User: The target is an SDR family oxidoreductase from Streptomycetaceae: MRRNSTSGTCSATGRPGRIVNIGSVNARAGRTDLVAYSTAKAGLLGLTRSLARELGPYGVCVNTVLPGAIQVEAETAIPAHHRARPEDQINRQCVPRRGRPEDVAALVAFLVGPSASFITGQSVHVDGGWLLH
The starting design is a 92-residue minibinder: GSFILSDSDDDDSNEFILSLTEISEEMIEIIKVAIEFLADIFGEKNTRFTFFFQSEDDEDEELVKKLKKVVEELSEKNGVRFTLQVSPIDEN

Co-folded model of the target and the binder:
Amino acid sequence: MRRNSTSGTCSATGRPGRIVNIGSVNARAGRTDLVAYSTAKAGLLGLTRSLARELGPYGVCVNTVLPGAIQVEAETAIPAHHRARPEDQINRQCVPRRGRPEDVAALVAFLVGPSASFITGQSVHVDGGWLLH
Amino acid sequence: GSFILSDSDDDDSNEFILSLTEISEEMIEIIKVAIEFLADIFGEKNTRFTFFFQSEDDEDEELVKKLKKVVEELSEKNGVRFTLQVSPIDEN
Repeated sequence: MRRNSTSGTCSATGRPGRIVNIGSVNARAGRTDLVAYSTAKAGLLGLTRSLARELGPYGVCVNTVLPGAIQVEAETAIPAHHRARPEDQINRQCVPRRGRPEDVAALVAFLVGPSASFITGQSVHVDGGWLLH
Repeated sequence: GSFILSDSDDDDSNEFILSLTEISEEMIEIIKVAIEFLADIFGEKNTRFTFFFQSEDDEDEELVKKLKKVVEELSEKNGVRFTLQVSPIDEN
């Protein structure tokens, strides 16, 4: 069954469309100030809701994923005196470990996948409970 | 701002968009793993995923090159179409 823009029917693969916005990680690593981060987040939330409302009739779900502090191997290329200590970040969040790329990617893949067909207009933090609400 | 999808009569029009608000080493690793997860879910052909990023200036250039290489390599490896579209902010 092929989805078309007028009826929202499924595509030839049986899957509706998906847009997933992935929010900035840099605000948590100090690349943007809190005001700039909050402004960009508010805009992204509004965009997510507006696109979801506009595109829902076409069978397109629109969601946003907001990562927290994520550990990557490239951190070893940053001098230690320029990195936040791992203990400091862990103390700021509920889950007592550093976030990993897999933590964020799992939600992204779920939201794109077939099981997320009734989830749209939503923004979800994947940050171990660092930034509550 | 409305996003308009084309008619889905074309098999390639069934497009999944992953919009990136930034590019960083963290984002590149998230995308690498996301591609691997998506390839496991959609291991069949005729599915297209577009990563979209609007570049702010030249400071992103090296990371954009890295991301393009990653997306191309994993797309070839997995047989699922992943593409990266990068638009400069001061263009258009």
How does it sit?

Model: The binder's first strand pairs with a target strand: binder Ile17, Ser19 and the following loop residue Thr21 form backbone hydrogen bonds to target Arg18, Val20 and Ile22. Its first helix lays Ile30, Val33, Ala34, Phe37 and Leu38 along the target helix spanning Pro101 to Val112. All structures and binding changes here are computed, not measured. Each variant mutates the template, the best binder so far, which stays until something beats it.

User: How would you classify lysine in place of Glu26 with leucine in place of Met27?

Model: Strongly affinity-reducing, by prediction. Glu26 lay against target Val25, Ile70 and Val72, and Met27 against target Ile22. Lysine might seem suited to nearby target Glu75, but the variant cannot be placed reliably, so the cause is uncertain.

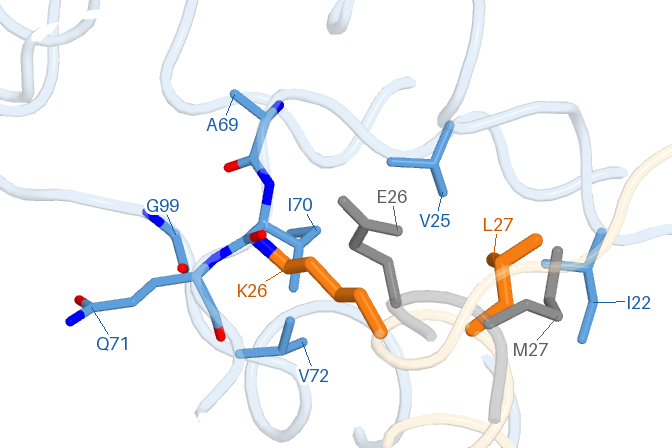
Lys26 and Leu27 (orange) are overlaid on the earlier pose with the old side chains (gray), near target Ile22, Val25 and Val72 (blue). These views use one predicted model apiece and draw its polar contacts as dashes; a bond that most other predictions lack is treated as absent in the text.

User: Does it attach better with phenylalanine in place of Leu5, tryptophan in place of Ser8 and leucine in place of Ile30?

Model: No, it is predicted to attach far less well. Position 5 loses target Val60, and position 8 stays uninvolved. The pose shifts, and position 30 keeps target Val104 but loses Pro67 and Pro101. Isoleucine's branching may fit that hydrophobic patch better.

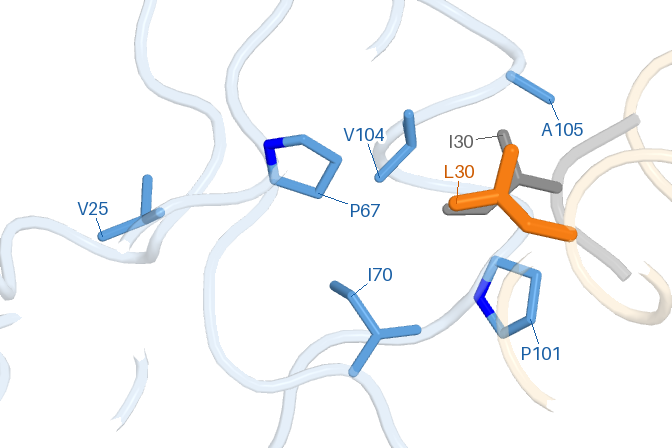
Leucine in place of Ile30, with target Pro67, Pro101 and Val104.

User: How does affinity change with tryptophan in place of both Asp11 and Glu29, and tyrosine in place of Phe42?

Model: Predicted affinity falls. Trp11 finds no lasting partner and Trp29 adds target Glu73, but Tyr42 only grazes target Val112 and Gly113, where phenylalanine rested. Binder Leu38 and Ile41 lose contacts too, suggesting that added bulk unseats the helix's end.

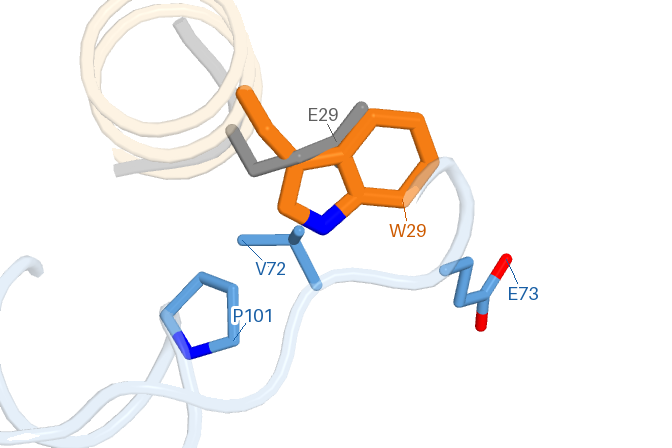
Tryptophan in place of Glu29, with target Val72, Glu73 and Pro101.

User: Classify glutamate in place of Asp11 with phenylalanine in place of Leu38.

Model: Strongly affinity-reducing in the model. Position 11 remains outside the interface. Phe38 adds target Val108 to Ala109 and Val112, but the binder moves and its Glu22 and Glu26 lose interactions with target Val25. The ring may be too large between the helices.

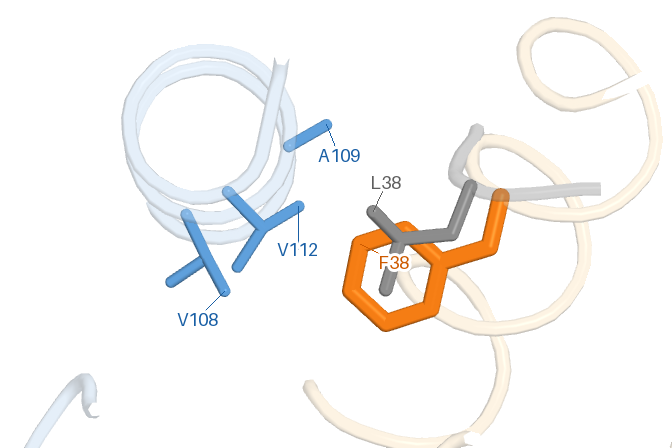
Phenylalanine in place of Leu38, with target Val108, Ala109 and Val112.

User: Is attachment better with alanine in place of Met27, tyrosine in place of Phe37 and asparagine in place of Thr47?

Model: No, it is expected to be weaker. Ala27 no longer reaches target Ile22, plausibly leaving a hydrophobic gap. Tyr37 keeps the old ring's partners, and Asn47 merely brushes target Arg15.

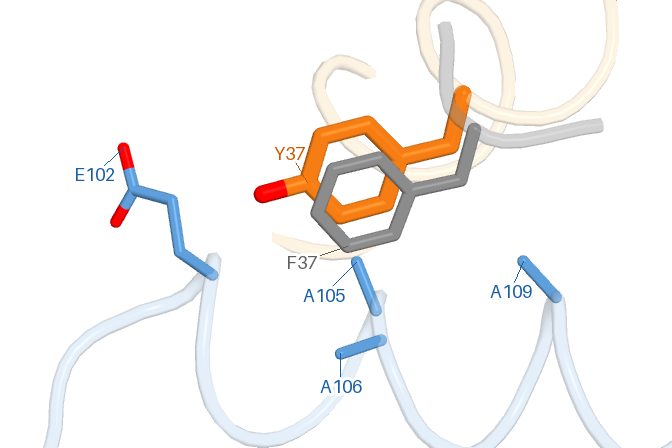
Tyrosine in place of Phe37, with target Ala105, Ala106 and Ala109.

User: Describe the effect of isoleucine in place of Phe3, tyrosine in place of Asn14 and methionine in place of Phe16.

Model: Predicted affinity falls sharply. Ile3 retains target Ile19, Leu51 and Leu55, Tyr14 settles on target Pro16, and Met16 keeps target Arg18 and Val112 while losing Gly17. These modest changes do not readily explain so large a drop.

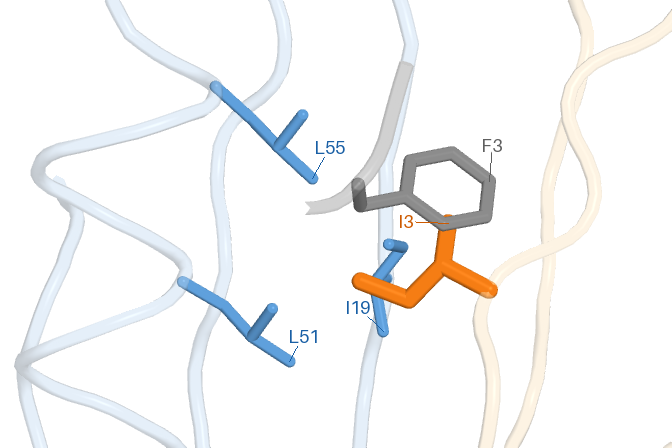
Isoleucine in place of Phe3, with the old binder overlaid on the new pose, near target Ile19, Leu51 and Leu55.

User: What class fits lysine in place of Glu15, serine in place of Ile17 and leucine in place of Val33?

Model: Strongly affinity-reducing, as computed. Ser17 preserves the strand pairing but offers target Ile19 less hydrophobic surface, and Lys15 brings positive charge near target Arg18. Leu33 trades target Ala105 for Pro101 as the pose shifts. Any of these could contribute.

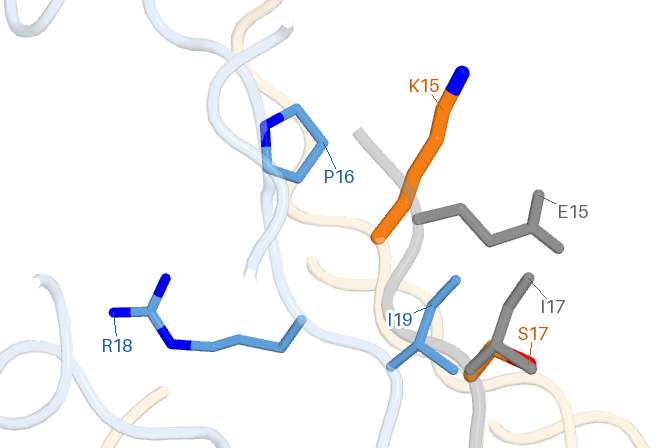
Serine in place of Ile17 and lysine in place of Glu15, with target Pro16, Arg18 and Ile19.

User: Do asparagine in place of Glu25 and leucine in place of Glu26 improve attachment?

Model: No, modelled attachment weakens. Asn25 still meets target Ala74. Leu26 removes a like charge near target Glu75, but loses target Val25, as does binder Glu22's hydrogen bond. Any relief from repulsion seems insufficient.

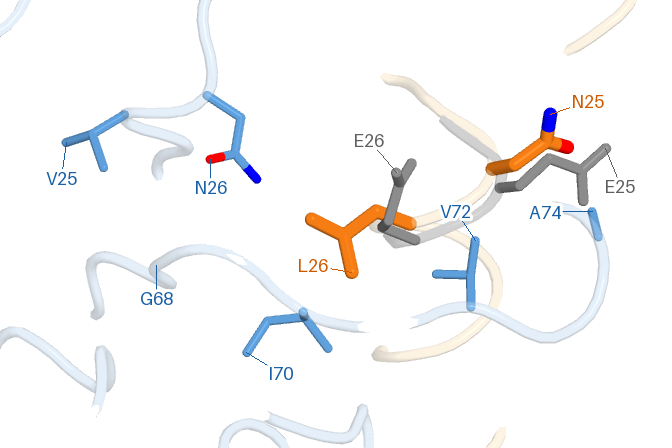
Leucine in place of Glu26 and asparagine in place of Glu25, with target Val25, Ile70, Val72 and Ala74.

User: What follows from methionine in place of Glu29 and leucine in place of Phe49?

Model: Predicted affinity falls. Met29 keeps target Val72 and Pro101, whereas the smaller Leu49 loses target Val112. The binder shifts and sheds other contacts, perhaps because the ring helped support its seating.

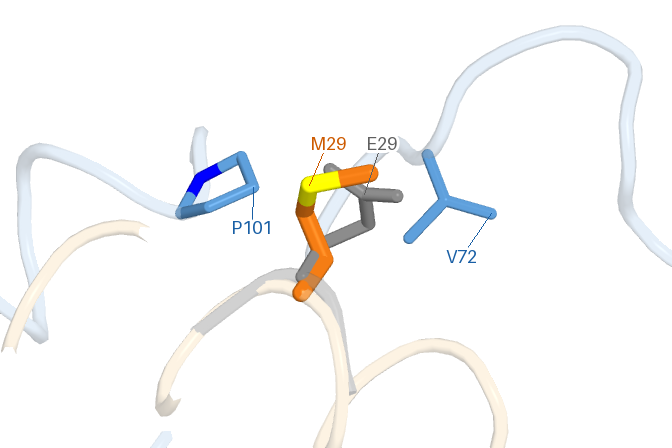
Methionine in place of Glu29, with target Val72 and Pro101.

User: Classify leucine in place of Glu15, alanine in place of Thr21 and glutamine in place of Ile41.

Model: Affinity-enhancing by prediction, so this variant becomes the template. Position 15, previously peripheral, gains a backbone hydrogen bond to target Arg18. Ala21 keeps its backbone pairing with target Ile22 despite losing Ser24 and Leu44, so threonine's hydroxyl appears dispensable. Gln41 only skims target Ala109, where isoleucine rested, while binder Leu18 gains target Val20. Better strand seating may help, but no mutation is isolated.

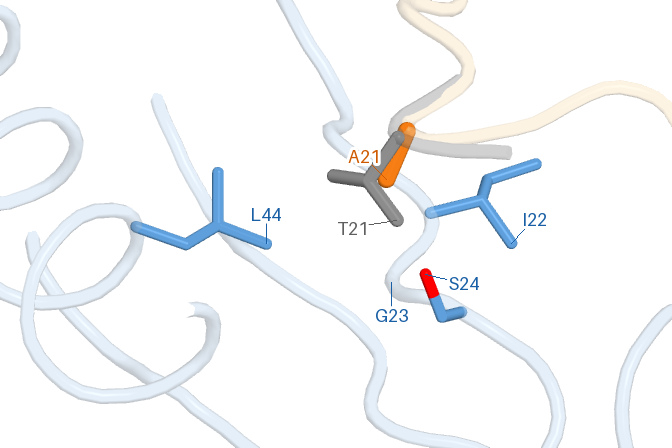
Alanine in place of Thr21, with target Ile22, Gly23, Ser24 and Leu44.

User: Does it attach better with isoleucine in place of Phe16 and leucine in place of Ala34?

Model: Yes, it is predicted to attach better, and both mutations join the template. Ile16 keeps target Arg18 and Val112. Alanine reached only target Ala105, while Leu34 also covers Val108 and Ala109. Filling that hydrophobic space may outweigh binder Leu38 and Phe49 losing target Val112, though either mutation could be responsible.

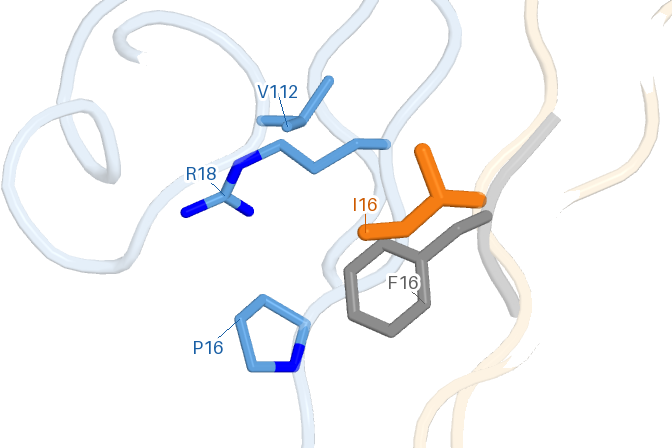
Isoleucine in place of Phe16, with target Pro16, Arg18 and Val112.

User: Describe the change with alanine in place of Leu5, lysine in place of Leu18 and valine in place of Glu26.

Model: Predicted affinity drops steeply. Position 5 has no lasting contact either way, and Val26 adds target Ile70. Leu18 lay against target Val20, but Lys18 takes up the backbone bonds to target Val20 and Ile22 that binder Ser19 made. The strand apparently slips one residue, perhaps to avoid burying a charge.

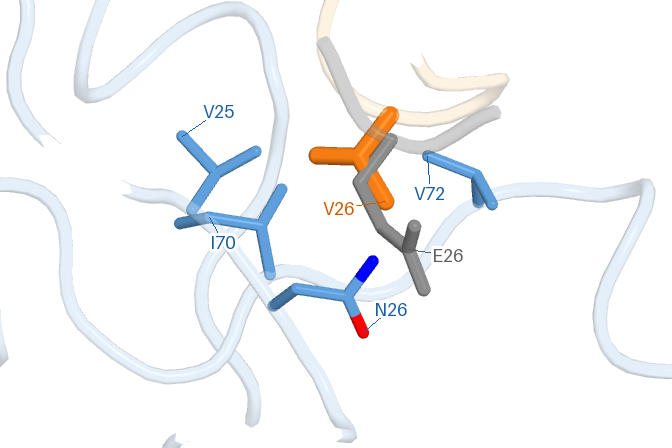
Valine in place of Glu26, with target Val25, Ile70 and Val72.

User: How would you class leucine in place of both Ser6 and Phe37, with alanine in place of Val33?

Model: Affinity-reducing in the model. Position 6 stays off the target. Ala33 loses target Ala105, and Leu37 loses target Glu102 and Ala106. Shrinking both side chains probably leaves this alanine-rich face less well covered.

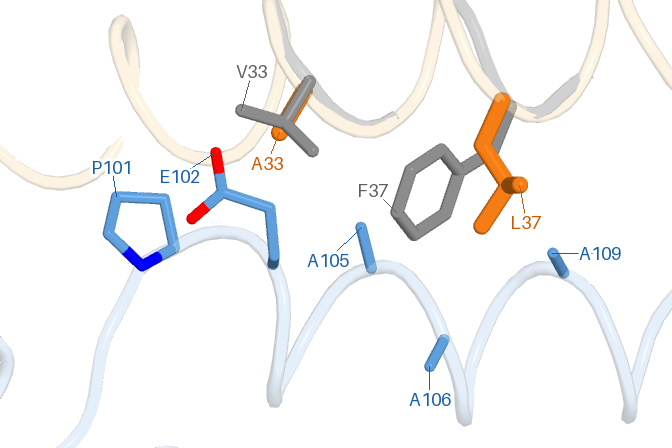
Leucine in place of Phe37 and alanine in place of Val33, with target Glu102, Ala105 and Ala106.

User: Is attachment better with phenylalanine in place of Leu5 and arginine in place of Ser19?

Model: No, it is predicted to be about as before, so the template stays. Phe5 makes no lasting contact. Arg19 keeps the backbone pairing and adds a hydrogen bond to target Asn21, which may do little more than replace bonds to water.

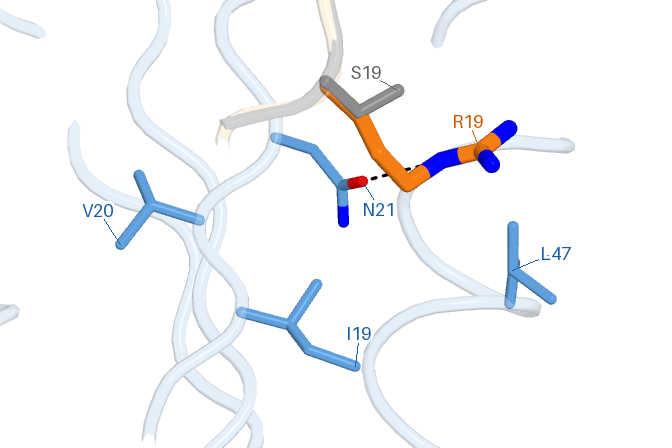
Arginine in place of Ser19, with target Val20 and Asn21.

User: What happens with leucine in place of Ile17 and aspartate in place of Glu22?

Model: Predicted affinity holds steady, and neither is kept. Leu17 retains the strand bonds and target Ile19 while adding Pro16. The shorter Asp22 stays on target Ser24 but loses the hydrogen bond to Val25. These conservative changes may be minor or may cancel.

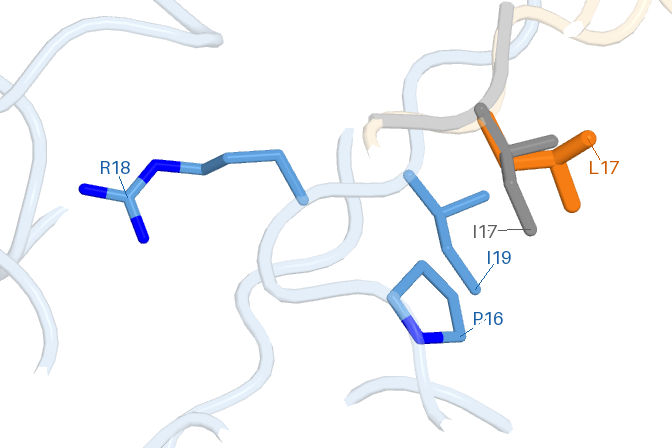
Leucine in place of Ile17, with target Pro16, Arg18 and Ile19.

User: Classify alanine in place of Ser13, asparagine in place of Leu15 and leucine in place of Phe37.

Model: Neutral by prediction, leaving the template unchanged. Ala13 loses a backbone bond to target Arg15, and position 15 remains marginal. Leu37 again loses target Glu102 and Ala106, while binder Glu26 gains a salt bridge to target Arg28. The earlier loss with Leu37 may therefore owe more to Ala33, unless something here compensates.

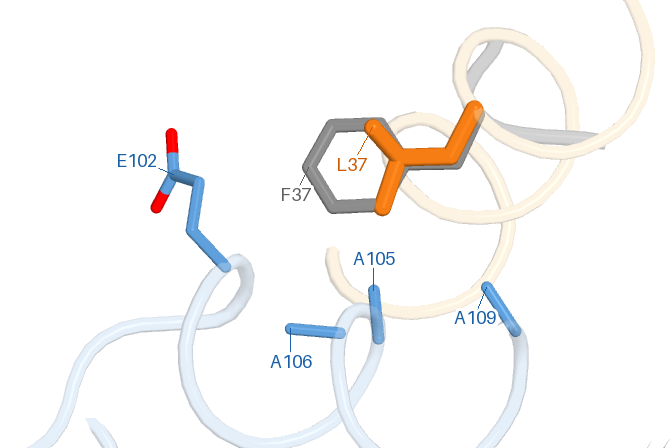
Leucine in place of Phe37, with target Glu102, Ala105, Ala106 and Ala109.

User: Does it attach better with proline in place of Asp11, alanine in place of Ser13 and asparagine in place of Leu15?

Model: No, computed attachment is about the same, and the template stands. Ser13's bond to target Arg15 disappears, and all three new residues only graze the target, suggesting that this stretch contributes little.

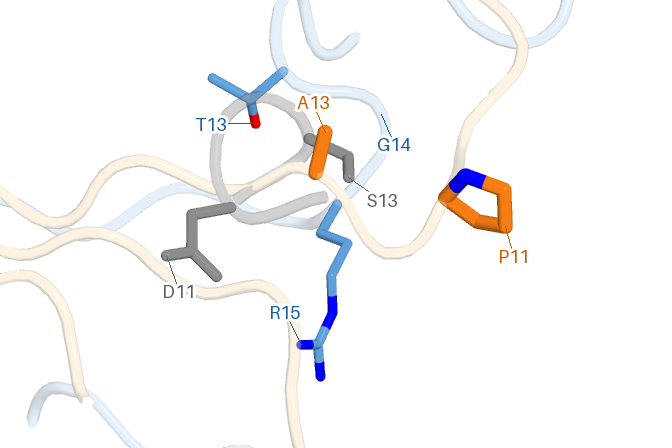
Proline in place of Asp11 and alanine in place of Ser13, with the old binder overlaid on the new pose, near target Thr13 and Arg15.

User: Describe the effect of serine in place of Asp12, lysine in place of Leu18 and glutamate in place of Ala21.

Model: Predicted affinity falls sharply. Ser12 hardly meets target Arg15, and Glu21 trades backbone pairing with target Ile22 for hydrogen bonds to Ser24. Lys18 again pairs with target Val20 and Ile22. The same slip with different accompanying mutations points toward lysine as the cause.

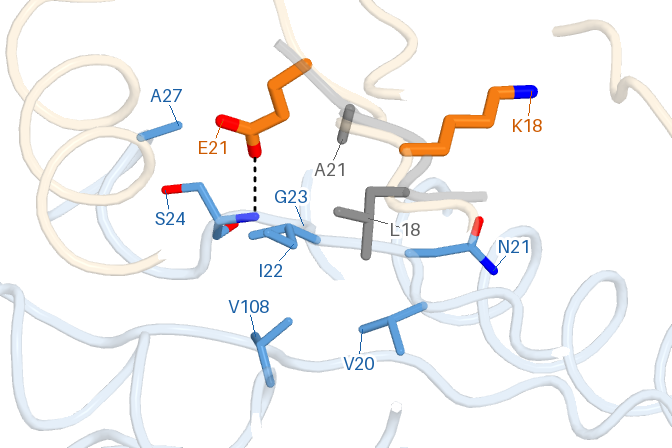
Glutamate in place of Ala21 and lysine in place of Leu18, with target Val20, Ile22 and Ser24.

User: Which design is best overall, and what does this target want?

Model: The best carries Leu15, Ile16, Ala21, Leu34 and Gln41, with a confidently modelled interface and better predicted binding than the start: GSFILSDSDDDDSNLIILSLAEISEEMIEIIKVLIEFLADQFGEKNTRFTFFFQSEDDEDEELVKKLKKVVEELSEKNGVRFTLQVSPIDEN

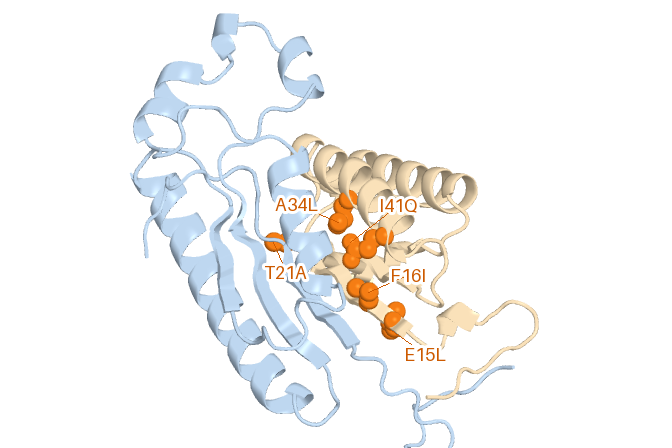
The final complex shows the target in pale blue, the binder in pale orange and the mutated side chains as orange spheres.

The predictions favor a binder strand paired through positions 17, 19 and 21 with target Arg18, Val20 and Ile22. On the binder, they favor isoleucine or leucine at 17 and hydrophobic side chains at 16 and 18, while 19 accepts serine or arginine and alanine suffices at 21.

Along the binder helix, they favor Met27 against target Ile22, and Ile30, Val33, Leu34 and Leu38 against the target helix, with phenylalanine or possibly leucine at 37. Binder position 41 can be polar, and its glutamine ends up hydrogen-bonded to the backbone of target Ala109.

They most clearly disfavor lysine at binder position 18. Variants that replace Glu26, change Ile30 or Val33, or put a ring at 38 also fare worse, though these lessons are inferred from mutations made in combination.